How can a binder cover a surface that mixes charged, polar and aromatic groups? Burying the rings sheds water favorably, but every polar group buried alongside them needs a new partner. This is the problem posed by a DUF3127 domain-containing protein from Flavobacteriales, where the site spans strands bearing lysine, arginine and aromatic side chains, with polar loops beside them.

Target sequence: MKNLEATGTIVRVLETEVRGENQFKTRKVHLKTEEEYPQTIELQFTQGNVTLLDGKKEGDKVKITYNLKGKEYTKDGNPLVFNTLQGWKIEKLA

Starting nanobody (VHH): QVQLVESGGGSVQAGGSLRLSCAASGYDDDDYAIAWFRQAPGKGDERVAVISISNGIANYADSVKGRFTISQDNAKNTVYLQMNSLKPEDTALYYCASYDLTFPVDIYDNWGQGTQVTVSS

This is the structural model for those sequences.
């Protein structure tokens, strides 16, 4: 699931987080989609890509290119799934 | 598909050294970690070392700190475990395993077959 695109208006850019012993950097952005029934979605930018969100702010119209990622695992015999939208490119449109 | 293949196991006298290799393929980015686990006879699994592929940060179990070093090659497709000052207690099946760092859980979802390390006194 590569090169998916979402266009919308930034609702908020969250602070960079550093997670766990691996010091994994992630930074989330909330985007209100451009459609008849808008949806607010969360995308994460990871490691060096966290800097792509520098200078982006609420109200910016952007196009974000992302991967849809998922992880299945089993806990006590039950299947569980995590999903994330991993952004790797962001373009300010206006 | 992700594959992990270990090599480099064998027998050595106490005080000796071995280097294990974990060849990784099938990843499409560097946002994962590779760890070495060991299972000694009659014991549960112990994670001895882990390396984050994208930034090279490594962590070690107290039992091996100062004796083992985890590293990766320049192409980031092979992870090594350099084991120095080996003790009989290090005798175990050694496995590499990986997990995707983009999720907020550390669930190892890819495992190698394992390579035996035997340390004689």
């Amino acid at each position: 699931m590569k090169n998916l695109e979402a266009t919308g208006t930034i609702v908020r850019v969250l602070e960079t987080e550093v997670r766990g012993e691996n010091q994994f950097k992630t930074r989330k952005v909330h985007l209100k989609t451009e459609e008849e029934y808008p949806q607010t979605i969360e995308l994460q930018f990871t490691q060096g890509n966290v800097t792509l969100l520098d200078g982006k702010k609420e109200g910016d119209k952007v196009k974000i290119t992302y991967n849809l990622k998922g992880k299945e695992y089993t806990k006590d015999g039950n299947p569980l799934v995590f999903n994330t939208l991993q952004g790797w490119k962001i373009e300010k449109l206006a | 598909q992700v594959q992990l293949v270990e090599s480099g196991g064998g027998s050595v006298q106490a005080g000796g050294s071995l280097r294990l290799s974990c060849a990784a393929s099938g990843y499409d980015d560097d946002d994962y970690a590779i760890a070495w686990f060991r299972q000694a006879p009659g014991k549960g699994d112990e994670r001895v070392a882990v390396i984050s592929i994208s930034n090279g940060i490594a962590n070690y179990a107290d039992s091996v700190k100062g004796r083992f070093t985890i590293s990766q090659d320049n192409a980031k497709n092979t992870v090594y475990l350099q084991m120095n000052s080996l003790k009989p207690e290090d005798t175990a099946l050694y496995y590499c395993a990986s997990y995707d760092l983009t999720f907020p859980v550390d669930i190892y979802d890819n495992w190698g077959q394992g390579t035996q390390v035997t340390v004689s006194s």

All structures and binding outcomes here come from computation, not measurement. Numbering runs sequentially along each chain rather than following an antibody scheme. Replacements are always in the binder, whose binding loops are CDR1, CDR2 and CDR3. Each candidate is built from and compared with the reference, the best design so far.

## Position 103

What happens when CDR3 phenylalanine 103 changes to tryptophan? Predicted affinity decreases. Both rings lie against target Lys69, Gly70, Lys71, Phe82 and Thr84, but with tryptophan, binder Thr102 loses its hydrogen bond to target Lys69 and binder Val105 leaves target Phe82. The larger ring probably displaces its neighbors.

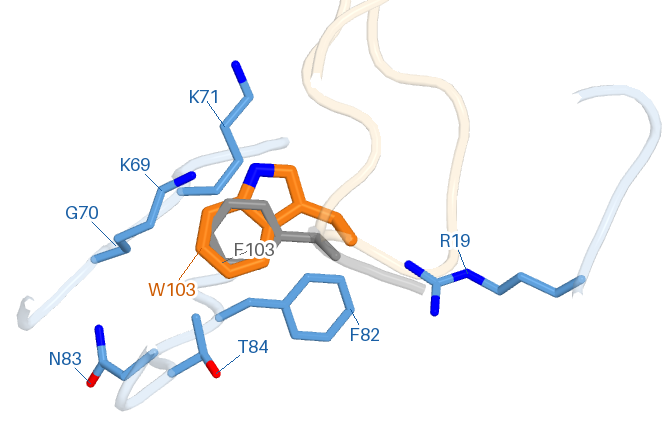
Phenylalanine 103 to tryptophan near target Lys69, Lys71 and Phe82, with the old side chain gray, the new one orange and target residues blue. Dashes in these pictures mark polar contacts in a single prediction; some don't hold up in repeat predictions, and the text doesn't count them.

## Positions 28, 31 and 103

What if phenylalanine 103 to tryptophan comes with aspartate 28 to lysine and aspartate 31 to serine in CDR1? Predicted affinity falls sharply, and no reliable complex emerges. In the reference, Asp28 pairs with target Lys2, while Asp31 rests on target Phe24 and hydrogen-bonds to Thr46 and Gln86. Removing these acids probably compounds the cost of tryptophan, though their shares are unknown.

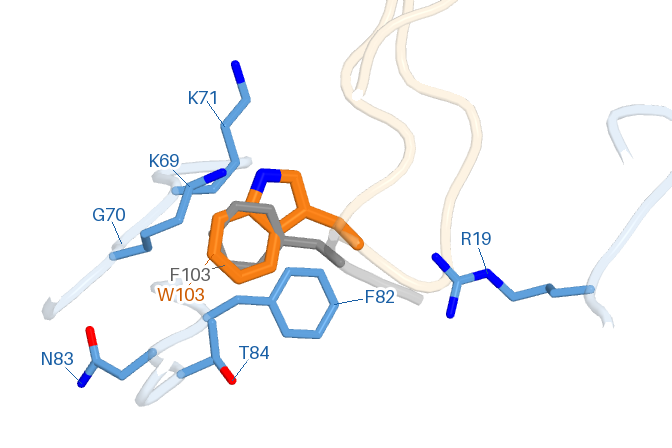
Phenylalanine 103 to tryptophan among target Arg19, Lys69, Phe82 and Thr84.

## Positions 30 and 102

How do aspartate 30 to asparagine in CDR1 and threonine 102 to serine in CDR3 fare? They are predicted to stabilize the complex, and both carry into the new reference. Neither residue at 30 makes a lasting contact. Ser102, a methyl group smaller, keeps threonine's hydrogen bond to target Lys69 and its backbone bond to target Gln44. These unchanged contacts leave the gain unexplained.

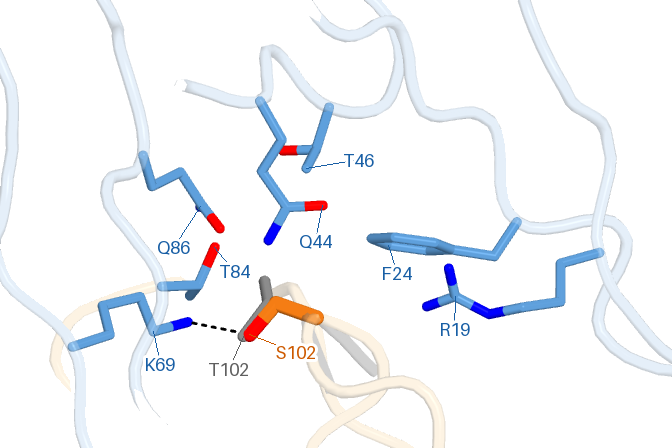
Threonine 102 to serine near target Gln44 and Lys69.

## Positions 50, 57 and 105

What follows from valine 50 to aspartate and isoleucine 57 to leucine in CDR2, with valine 105 to proline in CDR3? Predicted affinity decreases greatly. Val50 only grazes target Glu21 and Asn22, and aspartate puts a like charge near that glutamate. Leu57 keeps target Gln23 and adds Asn22, while Pro105 keeps target Phe82 but loses Tyr73. Repulsion and lost packing are both plausible causes.

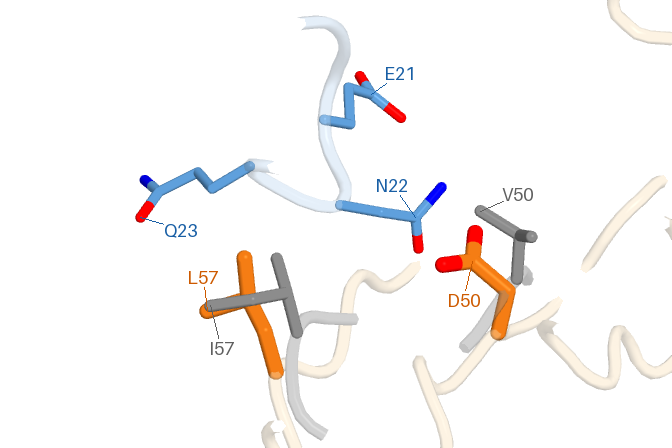
Isoleucine 57 to leucine and valine 50 to aspartate beside target Glu21, Asn22 and Gln23.

## Positions 57 and 107

What comes of isoleucine 57 to serine in CDR2 and isoleucine 107 to leucine in CDR3? The pair is predicted to destabilize the complex severely. Leu107 still lies against target Tyr73, but the small Ser57 gives up isoleucine's packing on target Gln23, and binder Asn59 stops packing against target Glu21. Thinner coverage of this target loop may be responsible, although neither replacement is tested alone.

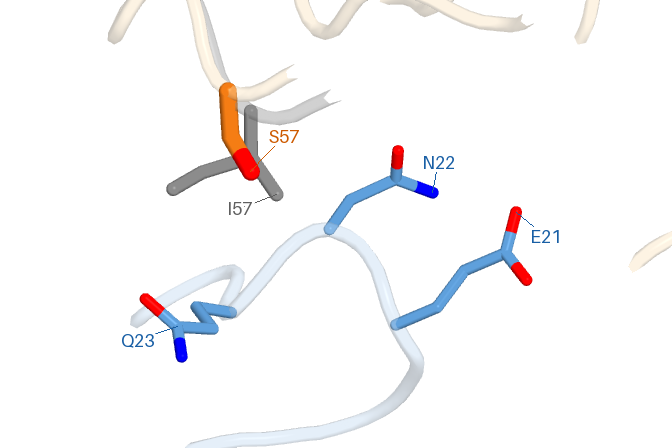
Isoleucine 57 to serine near target Glu21, Asn22 and Gln23.

## Positions 31, 54 and 55

Consider aspartate 31 to glutamate in CDR1, with serine 54 to isoleucine and asparagine 55 to methionine in CDR2: what results? Predicted affinity goes down. Glu31 preserves aspartate's contacts. Ile54 loses serine's hydrogen bond to target Gln47, and Met55 trades a bond to the backbone of target Asn22 for packing on Gln47. Nonpolar contact seems a poor substitute for these hydrogen bonds.

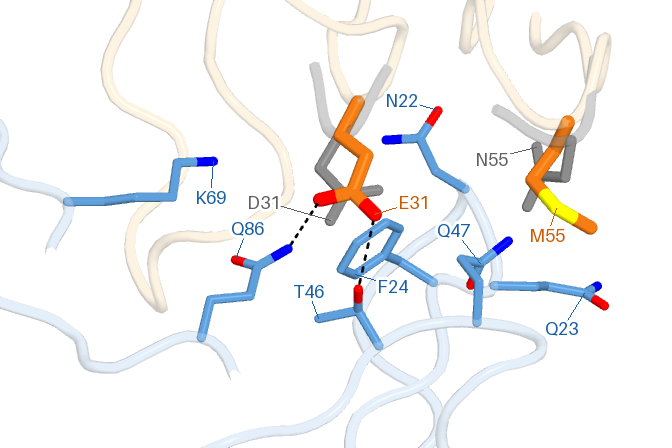
Aspartate 31 to glutamate and asparagine 55 to methionine near target Asn22, Thr46, Gln47 and Gln86.

## Positions 28 and 52

What is the effect of aspartate 28 to valine in CDR1 and serine 52 to valine in CDR2? Predicted affinity drops steeply, with no dependable binding arrangement. In this reference Asp28 merely brushes target Asn67, whereas Ser52 sits against target Asn22. A branched valine might crowd that spot, but either replacement could be responsible.

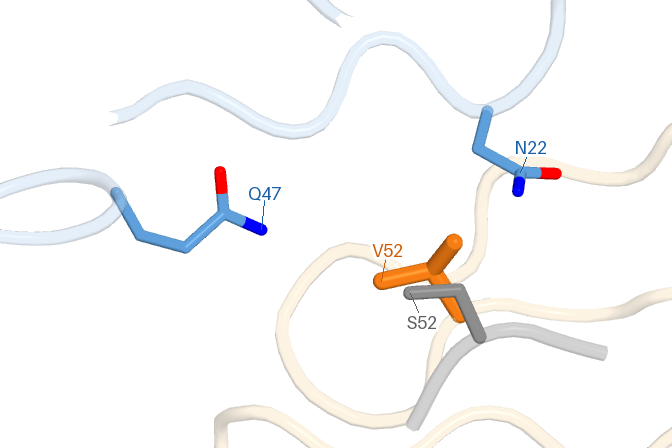
Serine 52 to valine near target Asn22 and Gln47.

## Positions 101 and 102

How does CDR3 respond to leucine 101 to aspartate with serine 102 to lysine? The complex is predicted to be greatly destabilized, and its geometry is uncertain. Leu101 ordinarily packs against target Asn22 and Phe24, and Ser102 hydrogen-bonds to target Lys69. The replacements would plausibly press a charge against a ring and set one lysine beside another.

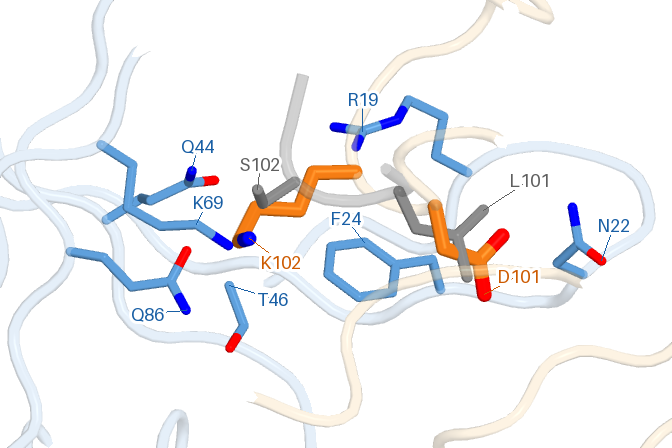
Leucine 101 to aspartate and serine 102 to lysine, laid onto the earlier design's pose near target Phe24 and Lys69.

## Position 50

Does valine 50 to isoleucine in CDR2 matter? Predicted affinity is essentially unchanged, and the reference stands. Both side chains only skim target Glu21 and Asn22, although binder Asn59 loses its packing on Glu21. An extra uncharged methylene appears tolerable at this margin.

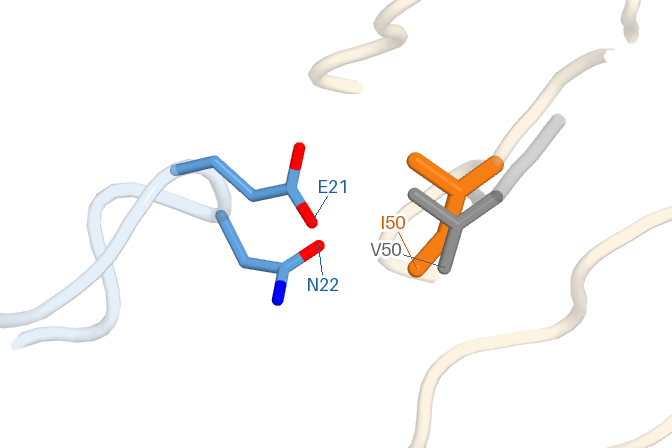
Valine 50 to isoleucine beside target Glu21 and Asn22.

## Position 101

And leucine 101 to isoleucine in CDR3? Predicted affinity decreases. Isoleucine still packs against target Asn22 and Phe24, but leucine's backbone hydrogen bond to target Arg19 disappears amid small shifts along CDR3. Branching closer to the main chain may disturb the conformation that this bond needs.

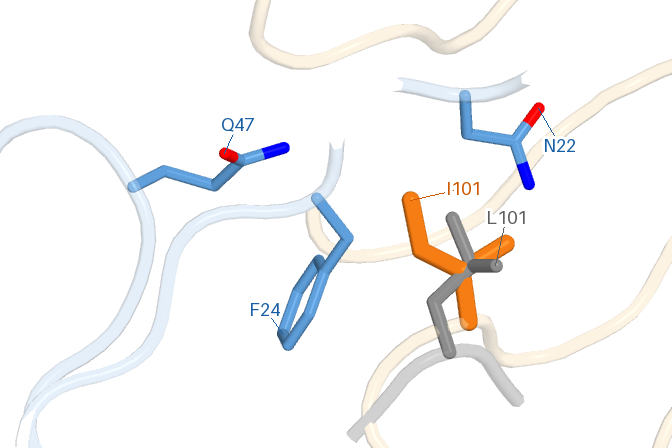
Leucine 101 to isoleucine near target Asn22 and Phe24.

## Position 107

What does isoleucine 107 to glutamate do in CDR3? Predicted affinity increases, making this candidate the reference. Glu107 retains the packing on target Tyr73 and adds a backbone hydrogen bond to target Lys71. Binder Ser102 gains a backbone bond to target Arg19, and binder Pro104 and Val105 gain packing on target Phe82 and Lys71, respectively. Despite some lost contacts elsewhere, the loop seems better seated, perhaps because an acid suits these lysine-bearing strands.

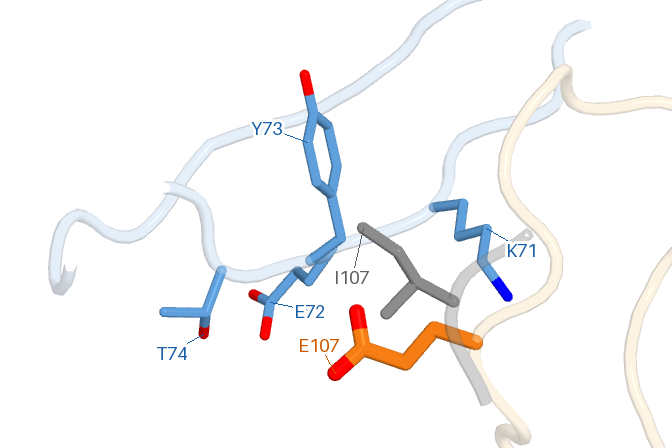
Isoleucine 107 to glutamate beside target Lys71, Tyr73 and Thr74.

## Position 104

Where does proline 104 to glutamine in CDR3 lead? It is predicted to destabilize the complex. Proline lies on target Phe82, whereas glutamine only brushes target Glu17, Arg19 and Lys28. Binder Ser102 and Phe103 also lose their backbone bonds to Arg19, suggesting that the rigid proline holds the loop in shape.

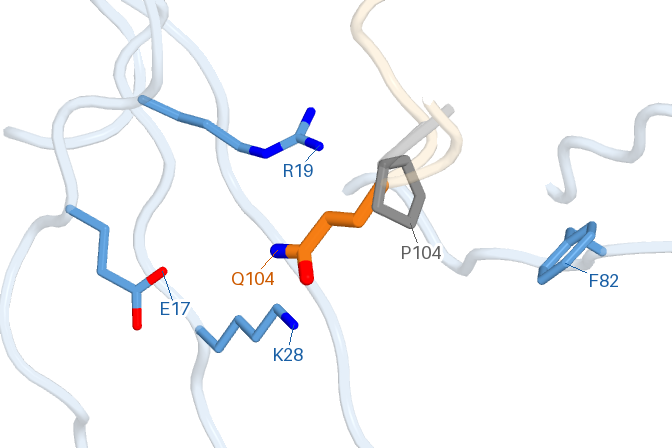
Proline 104 to glutamine near target Arg19 and Phe82.

## Positions 59, 100 and 103

What about asparagine 59 to lysine in CDR2, with aspartate 100 to serine and phenylalanine 103 to lysine in CDR3? Predicted affinity plunges, leaving no trustworthy structure. In the reference, Asn59 hydrogen-bonds to the backbone of target Glu21, Asp100 pairs with target Lys69, and Phe103 fills the patch beside it. Losing an acid and a ring while adding positive charge near target lysines is probably costly.

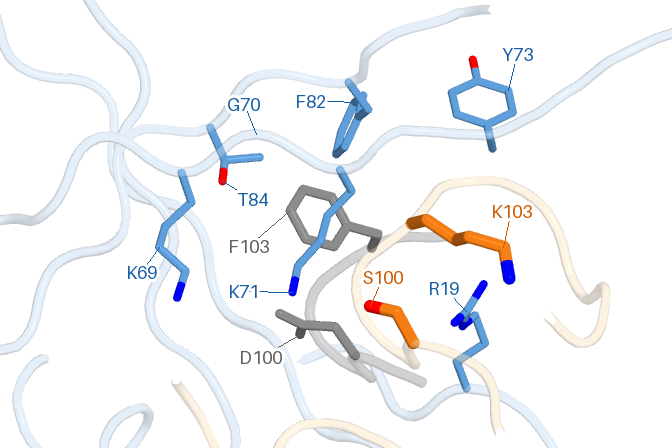
Phenylalanine 103 to lysine and aspartate 100 to serine near target Lys69, Lys71 and Phe82.

## Positions 29 and 103

How does aspartate 29 to tyrosine in CDR1 combine with phenylalanine 103 to tryptophan? A large decrease in affinity is predicted. Asp29's salt bridge to target Lys69 vanishes, and tyrosine finds no steady partner. Trp103 also loses contact with Lys69, while binder Pro104 and Val105 lose packing. Tryptophan alone was already unfavorable in the starting design, and the missing charge pair probably adds to the penalty.

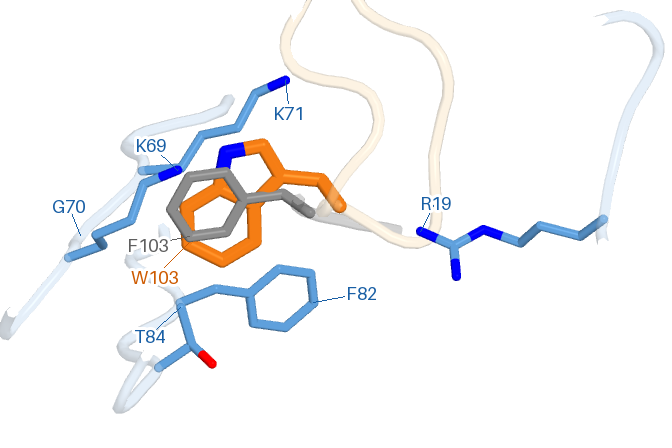
Phenylalanine 103 to tryptophan near target Lys69, Lys71 and Phe82.

## Positions 34, 50 and 99

What results from isoleucine 34 to valine in CDR1, valine 50 to isoleucine in CDR2 and tyrosine 99 to arginine in CDR3? Predicted affinity increases, and all three enter the reference. Position 34 stays off the interface and 50 remains marginal. Arg99 gives up tyrosine's hydrogen bond to target Asn22 and only skims target Glu21, Asn22 and Lys71, while binder Ile57 gains a backbone bond to Asn22. That bond may help, but no single replacement can be credited.

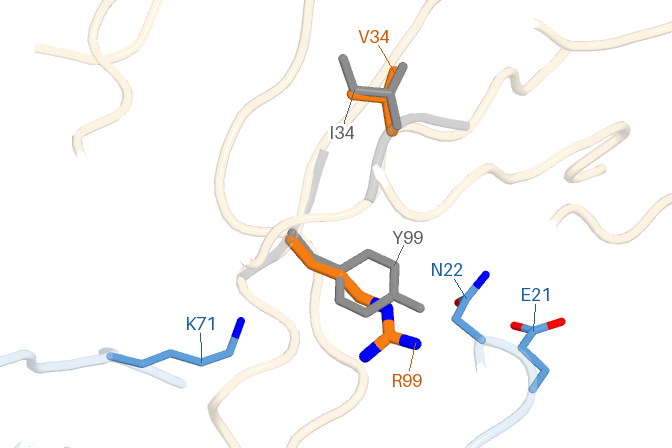
Tyrosine 99 to arginine and isoleucine 34 to valine, shown with target Glu21, Asn22 and Lys71.

## Positions 31 and 109

What happens with aspartate 31 to alanine in CDR1 and aspartate 109 to glutamine in CDR3? Strong destabilization is predicted, and the binder cannot be placed reliably. Alanine cannot make Asp31's side-chain hydrogen bonds to target Thr46 and Gln86, and neutral glutamine cannot reproduce Asp109's salt bridge to target Lys71. Both losses may contribute.

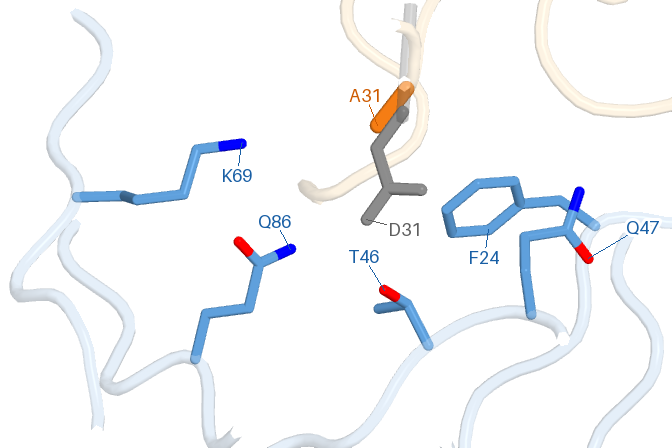
Aspartate 31 to alanine near target Phe24, Thr46 and Gln86.

## Position 109

What does aspartate 109 to serine in CDR3 do by itself? Predicted affinity decreases. The salt bridge to target Lys71 gives way to glancing contact with Lys71 and Tyr73, and binder Ile57 and Ser102 lose backbone bonds to target Asn22 and Arg19, respectively. The charge pair probably helps position the wider interface.

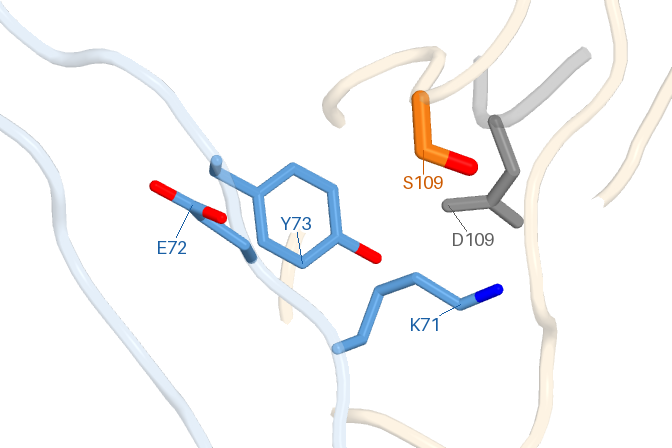
Aspartate 109 to serine beside target Lys71 and Tyr73.

## What the target asks of a binder

The best design overall carries Asn30, Val34, Ile50, Arg99, Ser102 and Glu107. Its predicted affinity is far higher than the starting design's, and its interface is modelled with confidence.

Final sequence: QVQLVESGGGSVQAGGSLRLSCAASGYDDNDYAVAWFRQAPGKGDERVAIISISNGIANYADSVKGRFTISQDNAKNTVYLQMNSLKPEDTALYYCASRDLSFPVDEYDNWGQGTQVTVSS

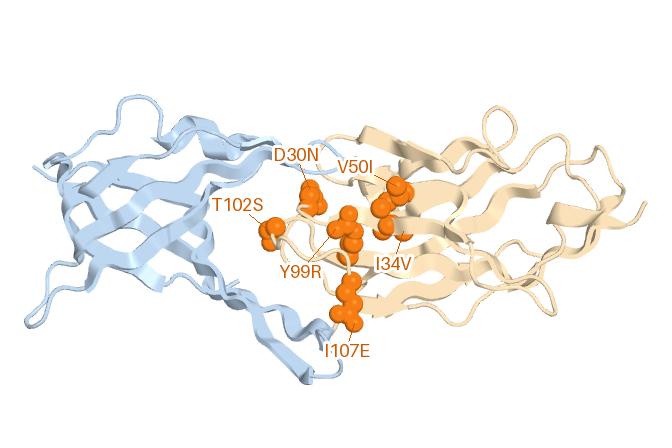
The whole final complex, with the target pale blue, the binder pale orange and side chains that differ from the start as orange spheres.

The predictions favor a closely fitted CDR3, with Leu101 against target Phe24, a small hydroxyl side chain at 102, Phe103 on the patch between target Lys69 and Phe82, and Pro104 and Val105 on Phe82. Around this core they favor acids: Asp29 and Asp100 for target Lys69, Asp109 for target Lys71, and Glu107 alongside target Tyr73 and Thr74.

Other preferences are less certain, resting on combined replacements or modelled contacts alone. They include an acid at 31 for target Thr46 and Gln86, small polar residues at 52, 54 and 55 for target Asn22 and Gln47, Ile57 against target Gln23, and framework Arg47 paired with target Glu21.

The predictions argue against enlarging the ring at 103, moving the branch at 101, giving up the proline at 104 or removing the acids that face target lysines. More tentatively, they discourage charges at 101 to 103 and an acid at 50, next to target Glu21.